# Mutating a minibinder against an archaeal thioredoxin-like protein

The target is a thioredoxin-like fold domain-containing protein from Archaea.

Target sequence: MAKLEVFTAEPPCPGCLKLLELADKIKEEYGDRIEVVKHIGPCEEFTKCGITVVPAVVIDEKIKLMGVCPSEKTLKTALWEAGA

Starting binder sequence: ERVIFLLDPNILLILEGKRVIVEDEETGKTISAEILSSLSFKELERIASRAFIEFMRLKGEFASFEEFSSFILSKVLNQ

Predicted structure:
């Protein structure tokens, strides 16, 4: 089971909204193979994970994607590399 | 450990160990460099993050793969 952490601004910008929707789609497709955790708005986890740009994704504390919402292909590739 | 900055969903800045890779997934263009300095991965990430943020402030007309890769590599290689 891989942990997919999503980080967005509060309120979410358009790119952050797109990421939240993508995360829901991926959770529906992957089911119990992943756990999705959403961090909406600055919180302690931003600092712990070194999040400097939103929208952002962290997979198993090993792979960080930051900048814009990744494509579904890019996100799935990262999940596969993390063992999902 | 791997960190990926996304400029466009198709343009990726990838940090892996001492390798810095810029990739355009749509065209398959890739450029890479190895960092020969004593920088830790955490220090490399900080330098790359600052460079990425600076480029995003300038993006508009400077959003090409070539412009992004040139900018990022100059910042990262100059420490």
């Amino acid at each position: 089971m891989a942990k997919l952490e999503v980080f967005t601004a509060e309120p979410p910008c358009p790119g952050c909204l797109k990421l939240l929707e993508l995360a829901d789609k991926i959770k529906e497709e992957y089911g119990d193979r992943i756990e999705v955790v959403k961090h909406i708005g600055p919180c302690e986890e931003f600092t712990k994970c070194g999040i400097t740009v939103v929208p952002a994704v962290v997979i198993d504390e090993k792979i960080k994607l930051m900048g814009v919402c990744p494509s579904e292909k890019t996100l799935k590739t990262a999940l596969w590399e993390a063992g999902a | 450990e791997r960190v990926i900055f996304l400029l466009d969903p198709n343009i990726l800045l990838i940090l892996e160990g001492k390798r810095v890779i810029v990739e355009d997934e749509e065209t398959g263009k890739t450029i890479s460099a190895e960092i020969l300095s004593s920088l830790s991965f955490k220090e490399l990430e900080r330098i790359a993050s600052r460079a990425f943020i600076e480029f995003m402030r300038l993006k508009g007309e400077f959003a090409s793969f070539e412009e992004f890769s040139s900018f990022i590599l100059s910042k990262v290689l100059n420490q």

Every structure and every change in binding described here comes from computation, not from measurement.

## 1. I4A

Is I4A a good idea or a bad idea for binding? A bad idea: predicted binding falls far below that of the starting design, which remains the incumbent.

I4 sits in the binder's first strand, where it makes backbone hydrogen bonds with target K64 and M66 and rests against target L65. With alanine, the binder cannot be placed reliably on the target. Alanine can make the same backbone bonds, so the likely problem is a side chain too short to reach L65.

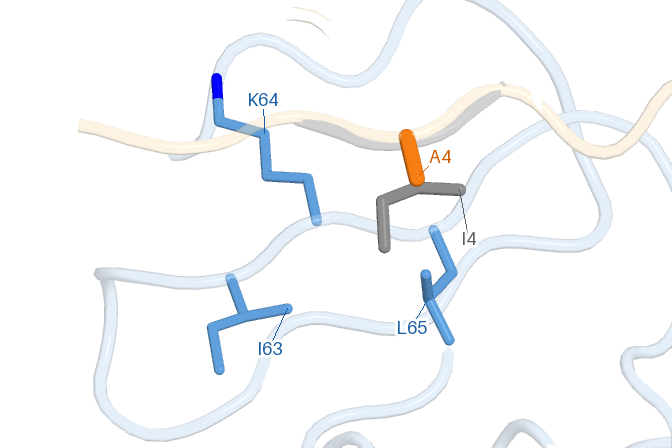
Close-up of I4A, with the old side chain in gray, the new one in orange and target I63, K64 and L65 in blue. Dashes in these pictures mark polar contacts in a single prediction; some don't hold up in repeat predictions, and the text doesn't count them.

## 2. V3I

Can I order V3I without worrying about losing binding? No, binding is expected to drop, and the incumbent keeps its valine.

Binder V3, in the same strand, lies against target K64. Isoleucine is similarly branched and just one carbon larger, yet the modelled complex becomes uncertain. Room for this side chain may be limited.

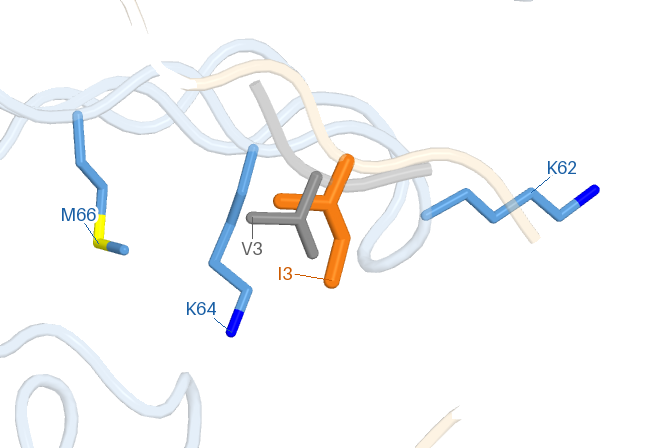
V3I is shown beside target K62, K64 and M66.

## 3. E45W

Does E45W confer improved recognition of the target? No, predicted recognition worsens sharply.

E45 reaches from the binder's first helix to form a salt bridge with target K64. Tryptophan removes the negative charge and brings a bulky ring, and no dependable binding arrangement emerges. Either the lost charge pairing or crowding could be responsible.

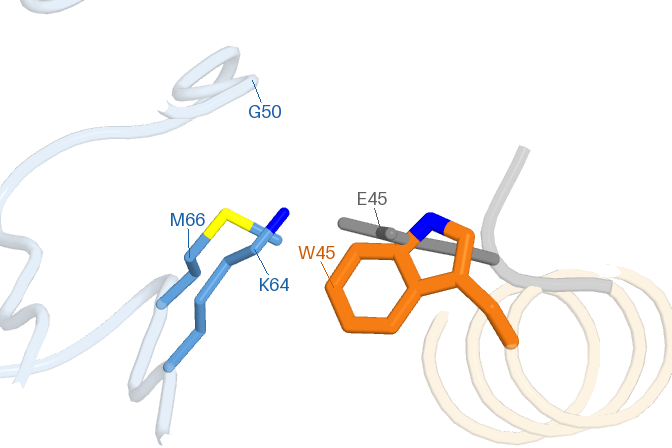
E45W is shown with target G50, K64 and M66.

## 4. R2N

Is the R2N mutant a poorer binder than the incumbent? Yes, it is predicted to be far poorer.

R2, early in the binder's first strand, makes backbone hydrogen bonds with target K62 and K64 and a salt bridge with target E81. The mutant has no trustworthy modelled interface. Short, neutral asparagine cannot form that bridge and is generally a weak strand former, though this mutant alone cannot separate those effects.

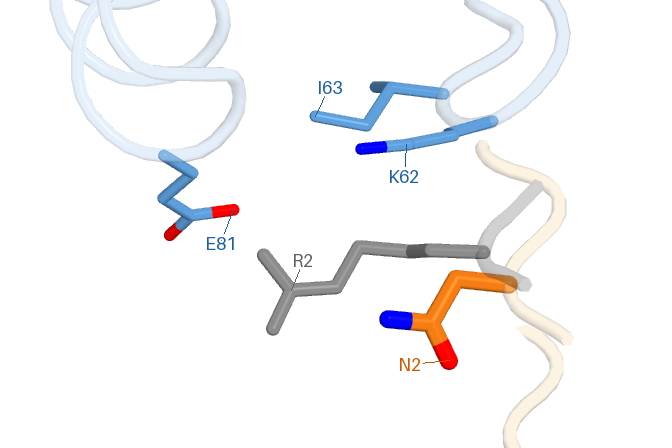
Close-up of R2N near target K62, I63 and E81.

## 5. R2V

If we swap in R2V, does the binder hold onto the target any differently? Not really; the computed hold is about the same, and the incumbent stays.

Valine keeps the backbone bonds to target K62 and K64 while giving up the salt bridge to target E81. The bridge therefore appears dispensable when the strand pairing survives, and valine's natural preference for strands may help preserve that pairing.

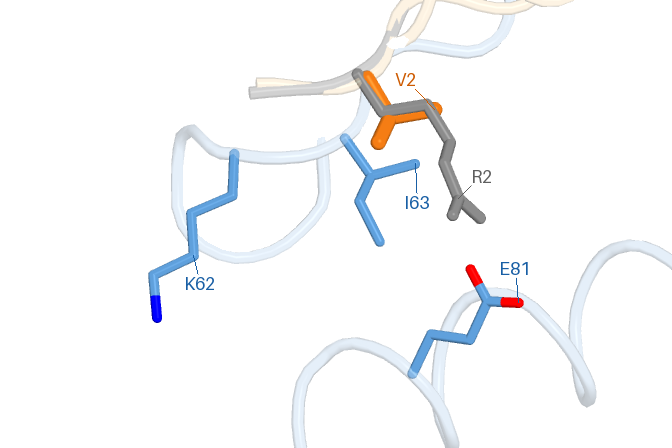
Close-up of R2V near target K62, I63 and E81.

## 6. R2Y

What about R2Y: good idea or bad idea for binding? A bad idea, as predicted binding drops.

Tyrosine cannot make arginine's salt bridge with target E81 either, and this time the binder's placement is doubtful. Since valine manages without the bridge, charge loss is an incomplete explanation. Tyrosine is usually comfortable in strands, so its broad ring may simply fit poorly here.

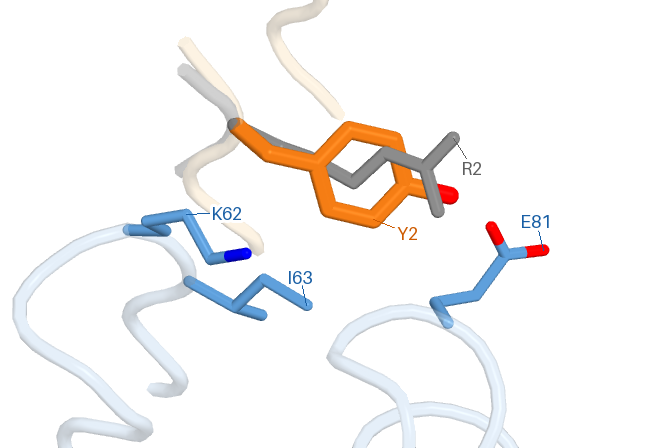
Close-up of R2Y near target K62, I63 and E81.

## 7. L6P

Can I order L6P without risking binding? No, a large loss is predicted.

Binder L6, further along the first strand, nestles against target L65, V68 and P70 and makes backbone hydrogen bonds with target M66 and V68. Proline has no backbone amide hydrogen to donate and tends to interrupt strands. That probably explains why the mutant yields no convincing complex.

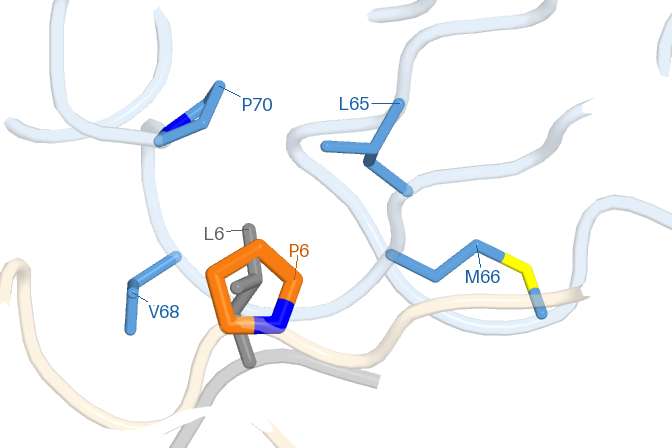
L6P is shown among target L65, M66, V68 and P70.

## 8. V3S

Does V3S improve recognition of the target? No, modelled recognition is much worse.

Serine replaces the valine that touches target K64 with a small polar group, and the binder's position becomes unreliable. It presumably offers too little nonpolar surface to the lysine's hydrocarbon stem. Together with V3I, this suggests a narrow preference for a hydrophobic side chain of valine's size.

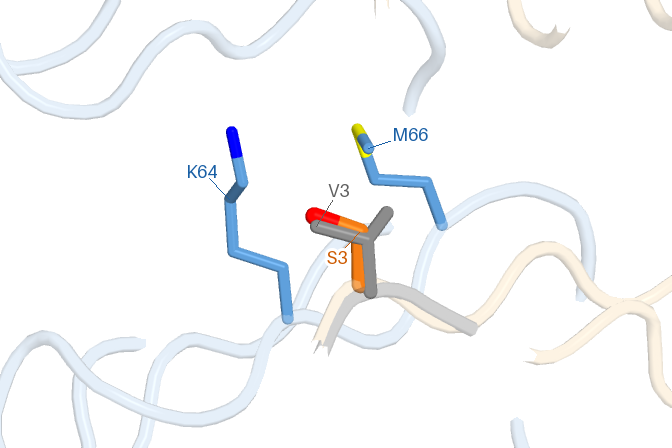
V3S is shown beside target K64 and M66.

## 9. P9E

Is the P9E mutant a poorer binder than the incumbent? No, it is predicted to be a far better one, and it becomes the incumbent.

P9, in the loop after the binder's first strand, only grazes target V68, C69, S71 and T74. Glutamate forms a salt bridge with K18 on a target helix. That charge pairing is a plausible source of the gain, although releasing proline's constraint on the loop could also contribute.

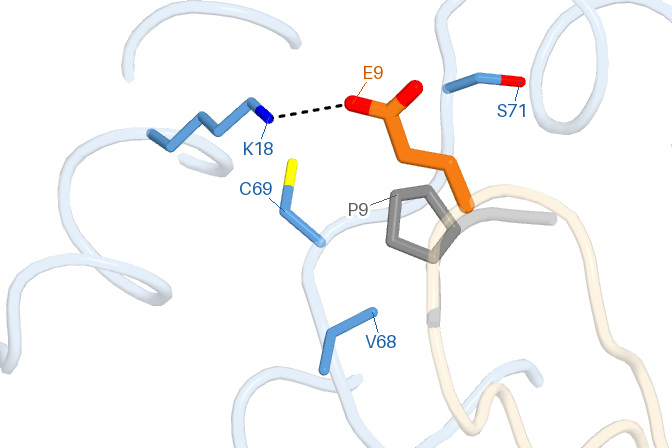
Close-up of P9E with target K18, V68, C69 and S71.

## 10. L6Q

If we swap L6Q into the new incumbent, does it hold on any differently? Yes, its predicted hold is much weaker, so leucine stays.

Glutamine keeps the backbone bonds and the contacts with target V68 and P70, and adds a hydrogen bond to target T74, but it loses touch with target L65. Elsewhere, binder L12 settles against target T74, while the bridge from binder E9 to target K18 disappears. The added contacts apparently cannot offset these losses and the cost of putting a polar amide in a nonpolar patch.

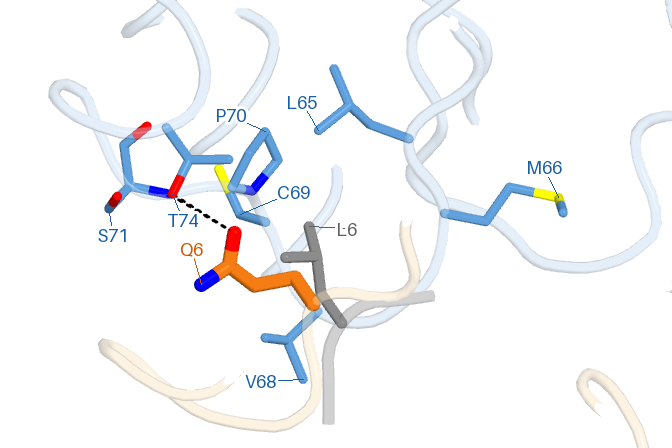
L6Q is shown with target residues including L65, V68, P70 and T74.

## 11. L6I

And L6I: good idea or bad idea for binding? A bad idea; computed affinity falls steeply.

Like leucine, isoleucine meets target L65, V68 and P70. The backbone bond to target M66 remains, but the one to target V68 is gone. Branching closer to the backbone may shift the strand enough to spoil the pairing, so matching leucine's size and hydrophobicity seems insufficient.

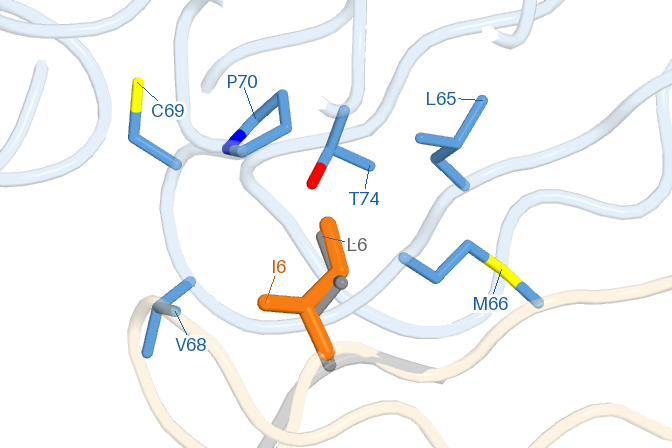
L6I is shown with target residues including L65, M66, V68 and P70.

## 12. E1M

Can I order E1M without worrying about losing binding? Yes, binding is predicted to improve, and E1M joins P9E in the incumbent.

Glutamate at the binder's N-terminus only brushes target K62, whereas methionine lies against both E61 and K62 of the target. Its flexible, uncharged side chain can cover their hydrocarbon portions, and the change may also relieve repulsion from target E61.

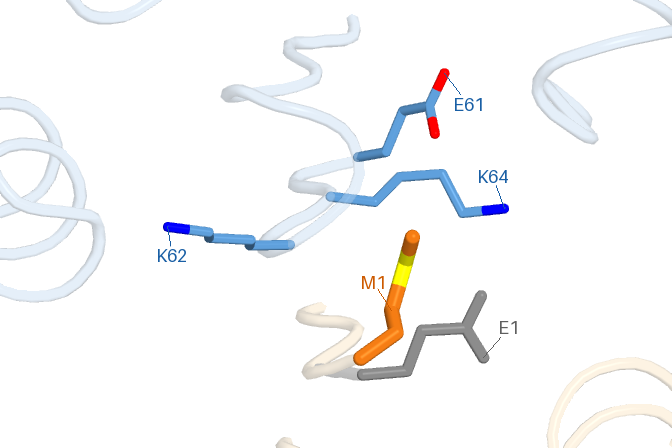
Close-up of E1M with target E61, K62 and K64.

## 13. D8N

Does D8N confer better recognition of the target? Yes, predicted recognition improves, and the mutation is carried forward with E1M and P9E.

Position 8 ends the binder's first strand, and both aspartate and asparagine make only glancing contact with target V68. Elsewhere, binder M1 gains contact with target K64, and binder L6 no longer leans on target V68, though their backbone bond remains. Removing a negative charge may help, but the contacts do not clearly explain the gain.

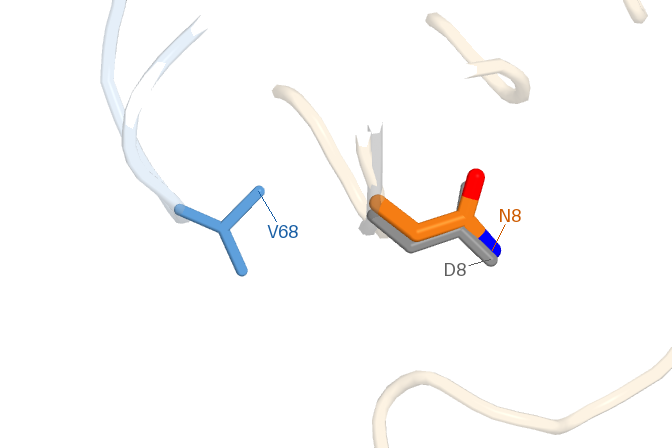
D8N is shown next to target V68.

## 14. I4N

Is the I4N mutant a poorer binder than the incumbent? No, the two are predicted to be roughly equivalent, and isoleucine is retained.

Asparagine preserves the backbone bonds to target K64 and M66, still reaches target L65, and adds a hydrogen bond to the backbone of K64. That bond may compensate for reduced hydrophobicity. The contrast with I4A, made in the starting design, suggests that this position needs enough side chain to meet the target but can accept polarity.

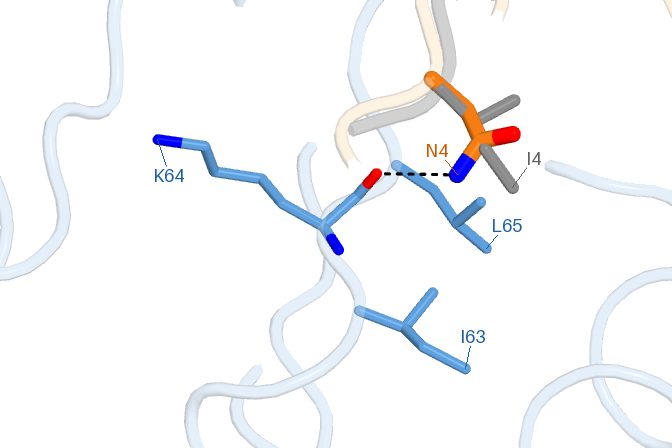
Close-up of I4N with target I63, K64 and L65.

## 15. L6W

If we swap in L6W, does the binder grip the target any differently? Yes, it is expected to lose much of its grip.

The incumbent's leucine fits against target L65 and P70 while its backbone pairs with target M66 and V68. With tryptophan, the complex cannot be modelled with any certainty. The large double ring probably overfills the site and pushes the strand away.

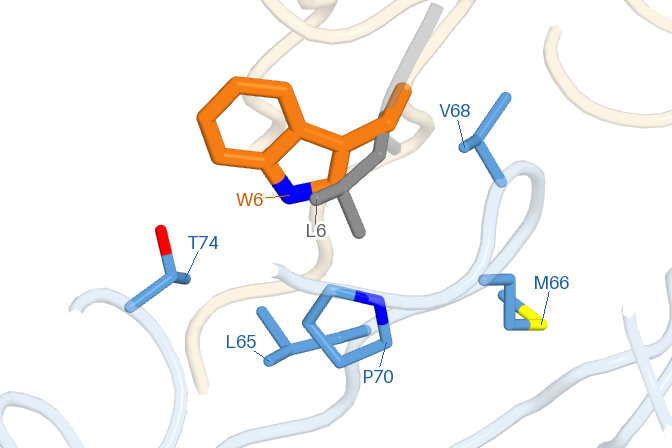
L6W is shown among target L65, M66, V68, P70 and T74.

## 16. E9P

Is E9P a good idea or a bad idea for binding? Neither, really. Predicted binding holds about steady, and the incumbent keeps glutamate.

Restoring proline gives up the salt bridge with target K18 and close contact with target S71, leaving only faint contact with target V68, C69, S71 and T74. The contacts do not explain why this costs so little when P9E brings so much to the starting design. E1M and D8N are now present, and together they may make the binder less dependent on position 9.

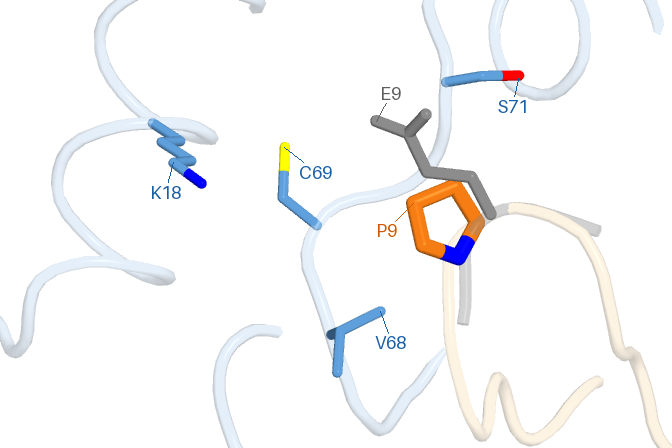
Close-up of E9P with target K18, V68, C69 and S71.

## What does this target want from a binder?

The best design overall is E1M+D8N+P9E, which has a confidently modelled interface and is predicted to bind far better than the start.

Final binder sequence: MRVIFLLNENILLILEGKRVIVEDEETGKTISAEILSSLSFKELERIASRAFIEFMRLKGEFASFEEFSSFILSKVLNQ

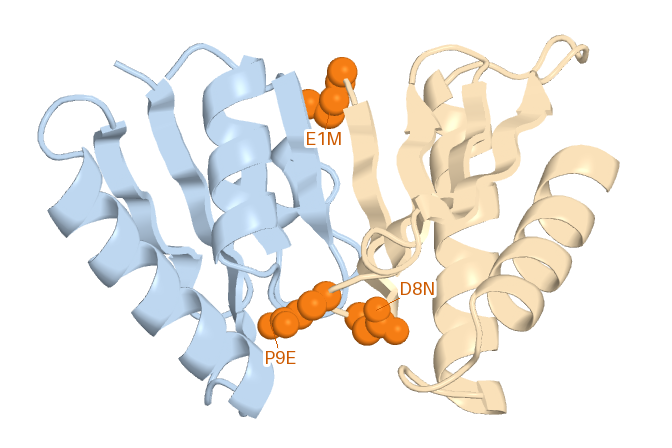
The whole final complex is shown with the target in pale blue, the binder in pale orange and the side chains that differ from the start as orange spheres.

The predictions favor a binder strand whose positions 2, 4 and 6 pair, backbone to backbone, with target K62, K64, M66 and V68. Along that strand, they prefer leucine at 6 and valine at 3 over every alternative tried. Position 2 accepts arginine or valine, and position 4 accepts isoleucine or asparagine, both of which reach target L65.

From the binder's helix, E45 supplies a negative partner for target K64. Binder F5 covers target M66, binder S49 hydrogen bonds to target T52, and binder F52 and I53 meet target V53, although no mutant tests these positions. At the ends of the strand, the predictions favor methionine at 1 and asparagine at 8 over the original acidic residues. Glutamate at 9 can pair with target K18, but its benefit appears to depend on the rest of the sequence.

The changes to avoid, according to the predictions, are proline, glutamine or isoleucine at binder position 6, the small side chains of V3S and I4A, asparagine at 2, and the altered bulk of R2Y, V3I, L6W and E45W.